How does an antibody get a grip on a helix covered in carboxylates? The site on this target, a bacterial plasmid stabilization protein, is mostly helical and mixes aspartates and glutamates with leucines and isoleucines. Acidic groups are comfortable in water, so a binder that covers the greasy residues must also compensate any charges it buries along the way.

The target sequence: MNFILSDEARDDLIDIQDYIALDSPRQAERVIDDIFTVFDKLAANPMIGHVREDLTSRPVRFFSVHSYLIIYNATSRPLSIVRILSGYRDIAVLLE

The starting antibody Fv: VH: QVQLQQSGPELVKPGASVKISCKASGYTSTLTYISWVKQRPGEGPEWIGRIVRYFGTTSSTGKFKDKATLTADKSSNTAYIHLSSLTSEDSAVYFCARDNSLIGDVYWGQGTTLTVSS VL: DIQMTQSPASLSASVGEAVTITCRLSENVGNRLAWYQQKQGKSPQLLVYRASNLFEGVPSRFSGSGSGTQFSLKINSLQPEDFGTYYCQHYNPSLHTFGGGTKLEIK

Structure prediction before any mutation:
């Protein structure tokens, strides 16, 4: 209700859950629930994330949870979750 | 610790429709997959399909595409299977299971017996 | 569609023996294969996922092996509670398919 997920962000969440579950199904569930908790936090306070002009010129902000970056449009209402990506990936290429 | 509670047995006439529920209790992930499985007496399980509860997106086998509709209510942790145009071939036990695409069907409900009888 | 052949269809064994059940598939599925135990009148219970990973709480006398098109479930030192029906299952994001089952009976 307070946020929406792009199609890519939905796929990102599924990939994250499936990846972590290779090692620990329980940890996969915990990480996903933590990410959803952060979505609620960002919807309530959209400006707490950071701008990363070194990674993209898109009007998005970044917020970390575990080893993942939540990428969102802070000015959209409902809040728009654009991507959730591993911090070890080439974020600039994936956001082009 | 996860428990799946299914609605009670159903006795229905041919041509009717039925809706079976599956409610998760205990610790559950927000992004929960729920599978539905049919098992006729003396036969092995037959996977019908799955729903991603939070998103409401589904996949199902072609055999069940026109027979079964999967829905979910993310606020109540409940998934549903709607079975239509019932025949005696639909008499079976129907299970729900908490599903994961890398693990399989992890936690199972107790099953719901559907009897289609004239 | 993936065809799954589970063998043997039935098996008799004594407490303390070891048994092996096999599952053959018409296509390579990598390691996305699970094993389930089902007691009469009960729902199936997960034993093994990703071919060889024991699910939480499953006794170490169970082991899975294989990859691609051929997989095995081995039960070492059978216990009275191990008798029942065993199913293999291929799974992926769009489809789960169960094998035909192996009924394991006490000798």
């Amino acid at each position: 209700m307070n946020f929406i997920l792009s199609d890519e962000a939905r796929d990102d969440l599924i990939d994250i859950q499936d990846y972590i579950a290779l090692d620990s199904p329980r940890q996969a569930e915990r990480v996903i629930d933590d990410i959803f908790t952060v979505f609620d936090k960002l919807a309530a306070n959209p400006m707490i994330g950071h701008v990363r002009e070194d990674l993209t010129s898109r009007p998005v902000r970044f917020f970390s949870v575990h080893s993942y970056l939540i990428i969102y449009n802070a000015t959209s209402r409902p809040l728009s979750i654009v991507r959730i990506l591993s911090g070890y990936r080439d974020i600039a290429v994936l956001l082009e | 610790q996860v428990q799946l509670q299914q609605s009670g047995p159903e006795l229905v006439k041919p041509g009717a429709s039925v809706k079976i529920s599956c409610k998760a209790s205990g610790y559950t992930s927000t992004l929960t997959y729920i599978s539905w499985v049919k098992q006729r007496p003396g036969e092995g399980p037959e996977w019908i399909g799955r729903i991603v509860r939070y998103f409401g997106t589904t996949s199902s086998t072609g055999k069940f595409k026109d027979k079964a509709t999967l829905t979910a209510d993310k606020s109540s942790n409940t998934a549903y299977i709607h079975l239509s145009s019932l025949t005696s071939e639909d008499s079976a036990v129907y299970f729900c299971a908490r599903d994961n695409s890398l693990i399989g069907d992890v936690y199972w409900g107790q099953g719901t017996t559907l009897t289609v009888s004239s | 569609d993936i065809q799954m052949t589970q063998s043997p269809a039935s098996l008799s064994a004594s407490v303390g023996e070891a048994v092996t059940i096999t599952c053959r598939l018409s296509e390579n599925v990598g390691n996305r294969l699970a094993w389930y135990q089902q007691k009469q009148g009960k729902s199936p219970q997960l034993l093994v996922y990703r071919a060889s990973n024991l699910f939480e709480g499953v006794p170490s006398r169970f082991s899975g092996s294989g990859s691609g098109t051929q997989f095995s479930l081995k039960i070492n030192s059978l216990q009275p509670e191990d008798f029942g029906t065993y199913y293999c299952q291929h799974y992926n994001p769009s489809l789960h398919t169960f094998g035909g089952g192996t009924k394991l009976e006490i000798k």

Every structure and binding outcome here came from computation, and nothing was measured. Residues are numbered sequentially along each chain, without an antibody numbering scheme. A script chose the changes and made each mutant from the template, meaning the best design so far. The starting Fv had no reliable docking position.

When it came to heavy-chain L31P and S101D, predicted binding got worse. Neither template nor mutant docked convincingly, so contacts could not explain it. Proline restricts a loop and aspartate brings negative charge toward an acidic target, and either might have hurt.

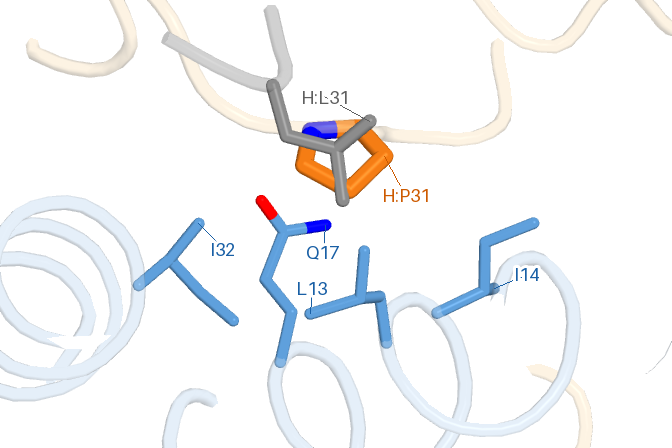
Heavy-chain L31P with target Leu13, Ile14, Gln17 and Ile32, showing the old side chain in gray, the new one in orange and target residues in blue. Here and below, any dashes link polar atoms that lie close in one sampled model; a bond that most other predictions lack is treated as absent in the text.

Introduced into the template, heavy-chain L31M and F55L produced a loss in predicted binding. Both kept a hydrophobic side chain while altering its shape, in CDR-H1 and CDR-H2 respectively. The placement remained uncertain, leaving no contacts to interpret.

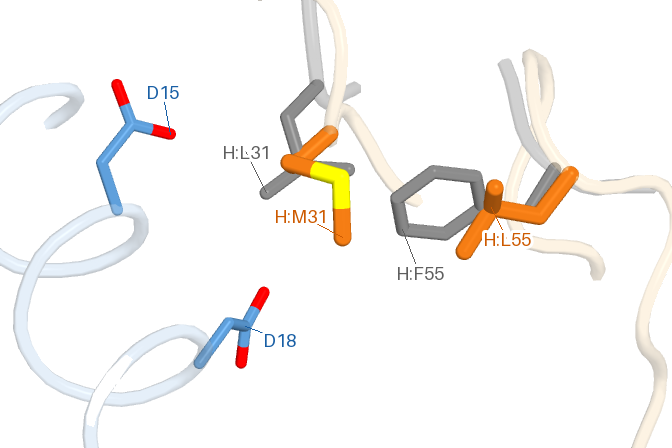
Heavy-chain L31M and F55L with target Asp15 and Asp18, the old binder overlaid on the new pose.

My read on heavy-chain N100H was probably no real difference in computed affinity. The mutant did settle onto the target, with its CDR-H3 histidine touching Pro25 and hydrogen bonding to Glu29. Those contacts brought no clear advantage, and the starting Fv remained the template.

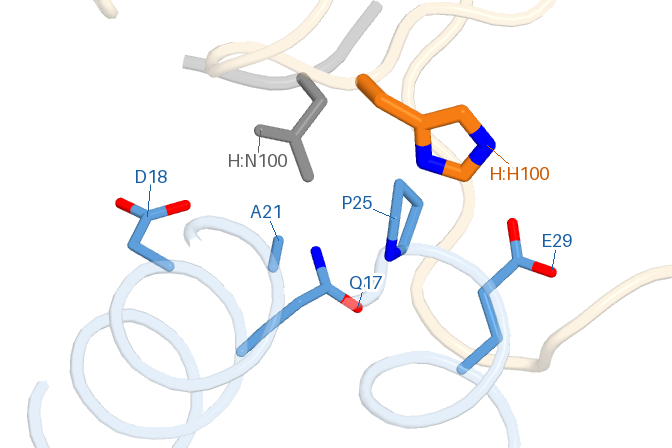
Heavy-chain N100H with target Gln17, Asp18, Ala21, Pro25 and Glu29.

With light-chain P93R and S94Y, predicted binding got better. Where the template had no dependable contacts, the new CDR-L3 arginine formed salt bridges to target Asp11 and Asp15, and the tyrosine hydrogen bonded to Asp11. A positive charge and a hydroxyl donor both suit clustered carboxylates, though their contributions could not be separated. This mutant became the template.

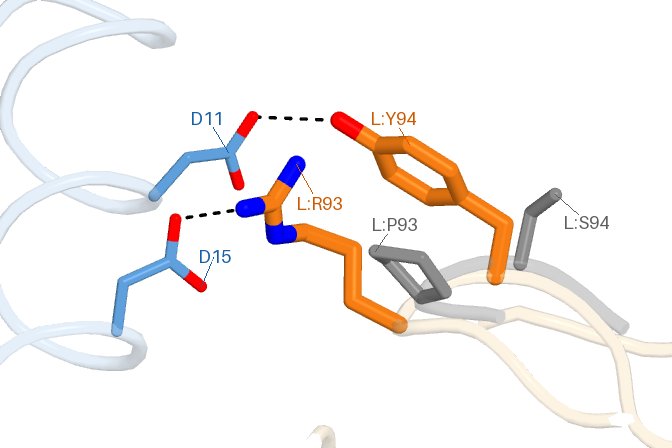
Light-chain P93R and S94Y with target Asp11 and Asp15, the old binder overlaid on the new pose.

Heavy-chain Y27V produced essentially no net change in modelled binding. The CDR-H1 tyrosine had rested against target Pro25, Arg26 and Glu29, hydrogen bonding to Glu29 and the Pro25 backbone. Valine merely grazed Glu29, so those impressive-looking contacts were apparently worth little overall. The template stayed as it was.

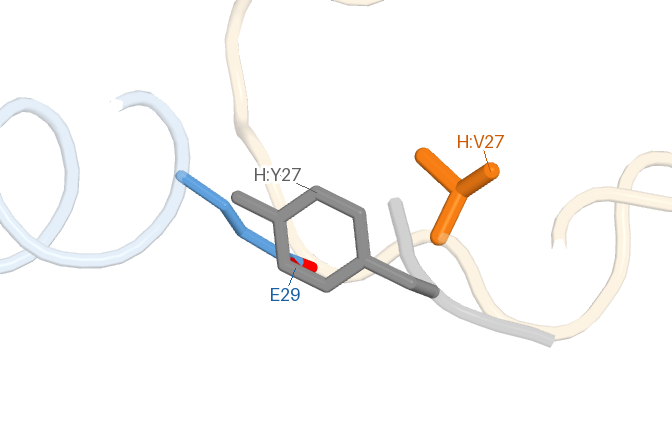
Heavy-chain Y27V with target Glu29, the old binder overlaid on the new pose.

For heavy-chain F55E and N100R, the computed verdict was a large loss in affinity. Heavy-chain Phe55 had lain against target Leu5 and Arg10, and Asn100 against target Asp18, but the mutant no longer docked reliably. Opposite charges looked available for both new residues. Perhaps glutamate could not replace the ring's packing, or arginine was too long for its space.

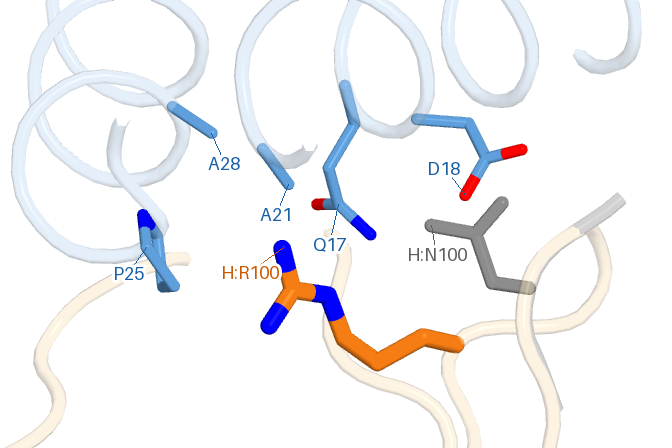
Heavy-chain N100R with target Gln17, Asp18, Ala21, Pro25 and Ala28.

When it came to heavy-chain Y27F and N100S, predicted binding improved. Phenylalanine gave up the tyrosine's hydrogen bonds and only brushed the target, while serine hydrogen bonded to Asp18, which asparagine had simply leaned on.

The neighbors rearranged too. Heavy-chain Tyr33 switched its hydrogen bond from target Asp18 to Asp11, Val52 met target Ile14, and Arg98 formed a salt bridge with Asp18, while heavy-chain Thr30 let go of target Ile32 and Asp33. The pair may have let the loops seat better along the acidic helix, and both changes were carried forward.

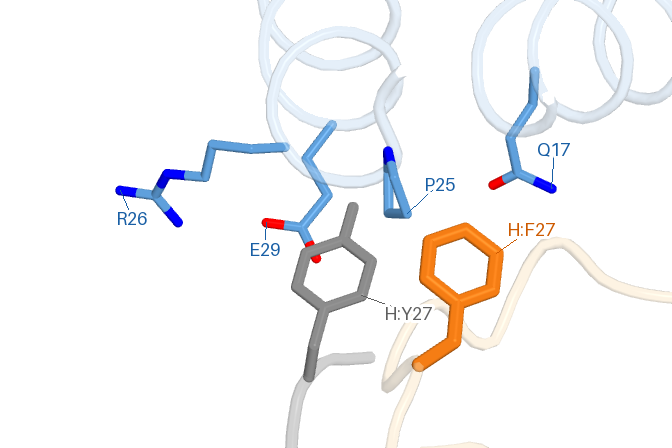
Heavy-chain Y27F with target Gln17, Pro25, Arg26 and Glu29.

Introduced into that template, heavy-chain F27L and light-chain R93K produced a large loss in predicted binding. Leucine, like phenylalanine, hardly reached the target. Arginine had bridged target Asp12 and Asp15, despite sitting near the like-charged Arg83, whereas lysine held only Asp15. The antibody shifted, losing the heavy-chain Tyr33 and Arg98 links to aspartates. Arginine's broad guanidinium group may span carboxylates better, although the leucine could share the blame.

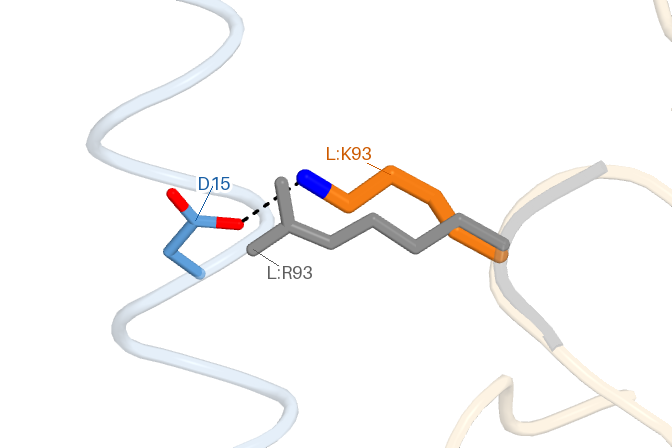
Light-chain R93K with target Asp15, the old binder overlaid on the new pose.

My read on heavy-chain Y33A and V52I was a probable loss in computed affinity. Tyrosine had both hydrogen bonded to target Asp11 and covered Ile14, and alanine did neither. Isoleucine kept valine's contact with Ile14, but the link from heavy-chain Ser100 to target Asp18 disappeared. The missing tyrosine seemed the likelier cause.

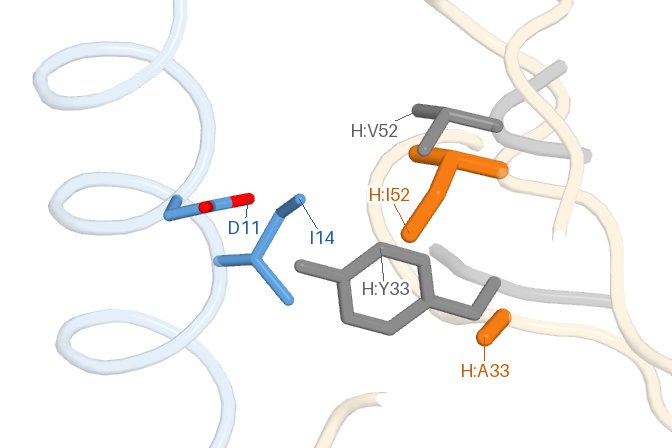
Heavy-chain Y33A and V52I with target Asp11 and Ile14.

With heavy-chain F27W and R98G, predicted binding got much worse, and no trustworthy pose remained. Glycine removed the CDR-H3 salt bridge to target Asp18 and may have loosened the loop. The bulky tryptophan, replacing a residue with only marginal contact, could also have interfered.

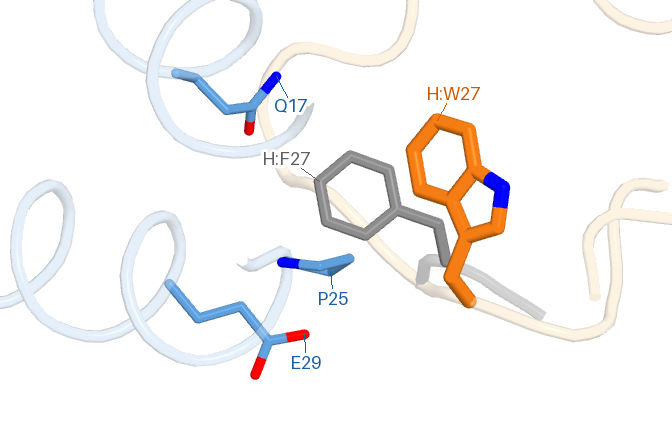
Heavy-chain F27W with target Gln17, Pro25 and Glu29, the mutant overlaid on the template's pose.

On its own, heavy-chain S101N produced a gain in modelled binding. Serine had already hydrogen bonded to target Asp15. Asparagine kept that bond and also nestled against the aspartate, while neighboring heavy-chain Leu102 lost its contact there. The larger amide probably filled the space better without giving up a donor, and this mutant became the template.

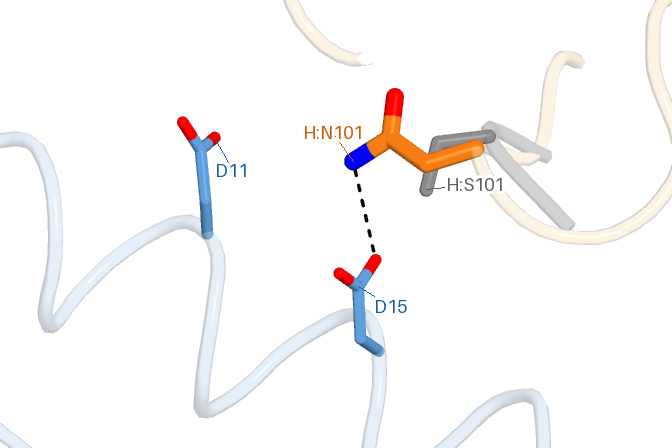
Heavy-chain S101N with target Asp11 and Asp15.

For heavy-chain S29P and T30P, the prediction was a steep drop in affinity. Ser29 had hydrogen bonded to target Gln17, which proline could only rest against. Position 30 went from no stable contact to a glancing one with Gln17, and heavy-chain Tyr54 left target Phe36. Besides removing a hydrogen bond, consecutive prolines may have overconstrained CDR-H1.

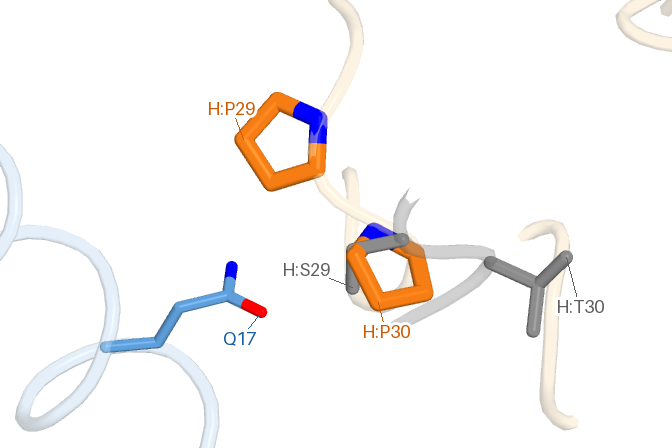
Heavy-chain S29P and T30P with target Gln17.

When it came to heavy-chain T30P and V106G, predicted binding got far worse. Neither position held the target before or after, and light-chain Arg93 even gained a salt bridge to target Asp11, so the contacts did not explain the result. One possibility is that glycine removed internal support at the base of CDR-H3.

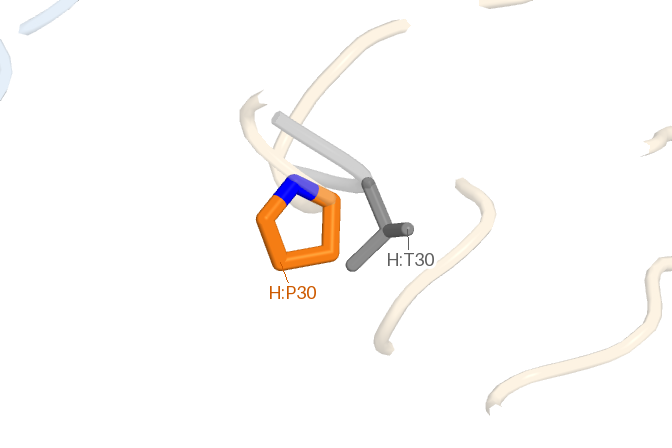
Heavy-chain T30P, with no target residue near enough to draw.

Introduced into the template, heavy-chain L102V and light-chain H96R produced a loss in computed binding. Leucine had lain across target Asp18 and Tyr19, while the shorter valine met Asp18, Ala21 and Leu22 in a shifted pose. The arginine, like the histidine before it, found no steady target partner. Heavy-chain Ser29 and Tyr33 lost their holds, suggesting that one or both changes disturbed the wider fit.

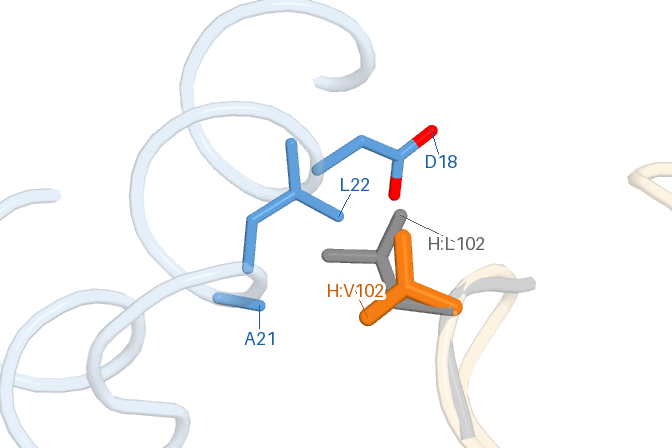
Heavy-chain L102V with target Asp18, Ala21 and Leu22, the old binder overlaid on the new pose.

My read on heavy-chain T30P and V52I was a probable gain in predicted affinity. Position 30 still made no lasting contact, position 52 still touched target Ile14, and heavy-chain Tyr54 left target Phe36, so the contacts offered little explanation. Isoleucine may have fitted more snugly, or proline may have steadied CDR-H1. Both were carried forward. Each had appeared in poorer mutants, which suggests that those losses depended on the accompanying changes.

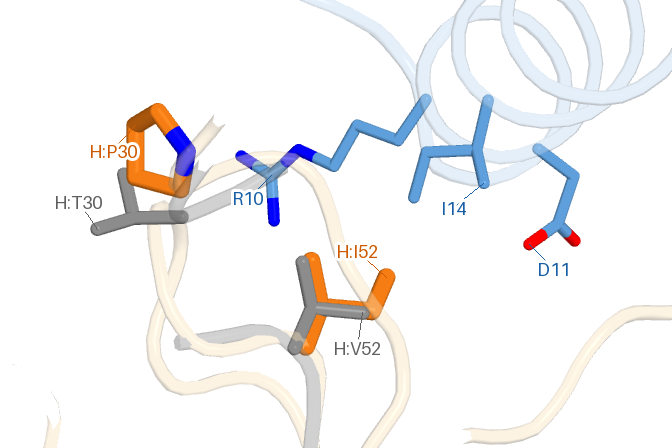
Heavy-chain V52I and T30P with target Arg10, Asp11 and Ile14.

With heavy-chain S29P alone, modelled binding got worse. The hydrogen bond to target Gln17 again gave way to simple packing, and a new contact between heavy-chain Leu31 and target Ile14 did not compensate. Since the template already had Pro30, either the lost hydroxyl or the back-to-back prolines could have been responsible.

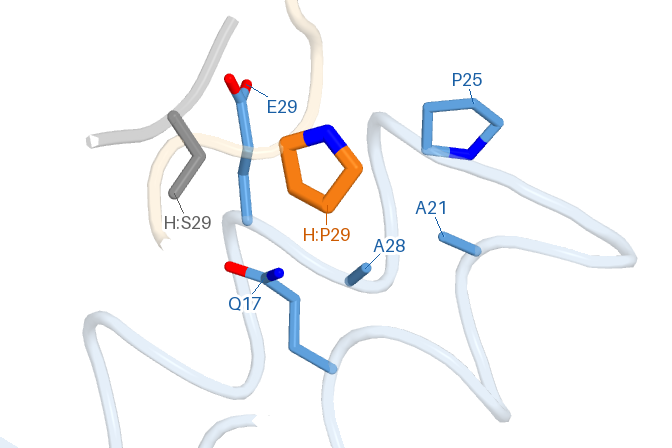
Heavy-chain S29P with target Gln17, Ala21, Pro25, Ala28 and Glu29, the old binder overlaid on the new pose.

Heavy-chain F27Y and Y33V produced a large loss in predicted binding. Tyrosine at 27 regained its hydrogen bond to the target Pro25 backbone, where phenylalanine had no steady contact. Valine at 33 still touched target Ile14 but could not bond to Asp11, and light-chain Arg93 lost its bridge to target Asp12. As with the alanine, this hinted that position 33 needed more than hydrophobic contact, though neither replacement was tested alone.

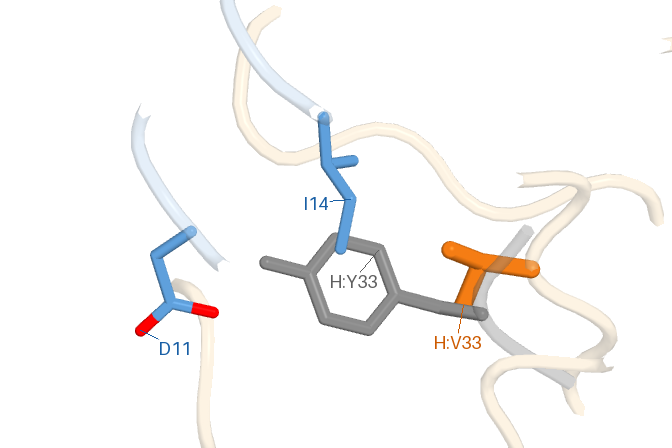
Heavy-chain Y33V with target Asp11 and Ile14.

The best design overall combined heavy-chain Y27F, T30P, V52I, N100S and S101N with light-chain P93R and S94Y. It had a confidently modelled interface and far better predicted binding than the starting Fv.

Its sequence: VH: QVQLQQSGPELVKPGASVKISCKASGFTSPLTYISWVKQRPGEGPEWIGRIIRYFGTTSSTGKFKDKATLTADKSSNTAYIHLSSLTSEDSAVYFCARDSNLIGDVYWGQGTTLTVSS VL: DIQMTQSPASLSASVGEAVTITCRLSENVGNRLAWYQQKQGKSPQLLVYRASNLFEGVPSRFSGSGSGTQFSLKINSLQPEDFGTYYCQHYNRYLHTFGGGTKLEIK

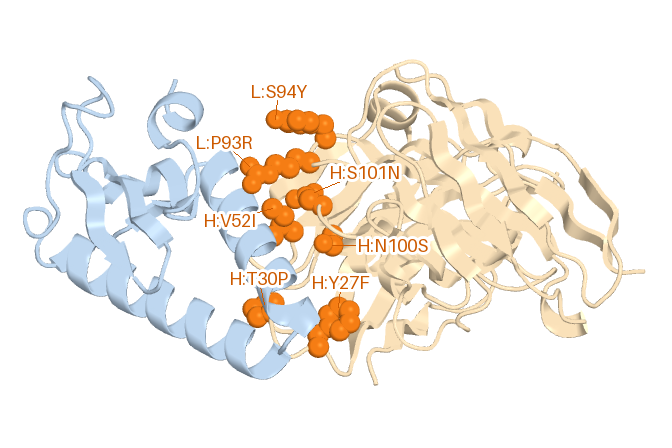
The final complex, with the target in pale blue, the binder in pale orange and side chains that differ from the start as orange spheres.

For this target, the predictions favored giving the aspartates well-placed positive charges and hydrogen bond donors. Light-chain Arg93 bridged target Asp12 and Asp15, and heavy-chain Arg98 paired with Asp18. Small polar residues at heavy-chain 100 and 101, serine and asparagine, bonded to target Asp18 and Asp15. Heavy-chain Tyr33 offered a hydroxyl to Asp11 and a ring to Ile14, while Ser29 and the Leu31 backbone held target Gln17.

Around those bonds, the favored design placed hydrophobic side chains. Heavy-chain Leu31 met target Leu13, Ile52 met Ile14, Phe55 met Arg10, and Leu102 met Tyr19, while heavy-chain Ile103 and light-chain Tyr49 covered target Leu22.

The predictions disfavored mutants that shrank heavy-chain Tyr33, replaced either bridging arginine, put prolines at both heavy-chain 29 and 30, or put glycine at the base of CDR-H3, although most of that evidence came from paired changes. Reaching toward target Pro25 and Glu29 earned little, and extra positive charge was no guarantee of a gain. The models favored a close chemical match along the helix from Asp11 to Leu22.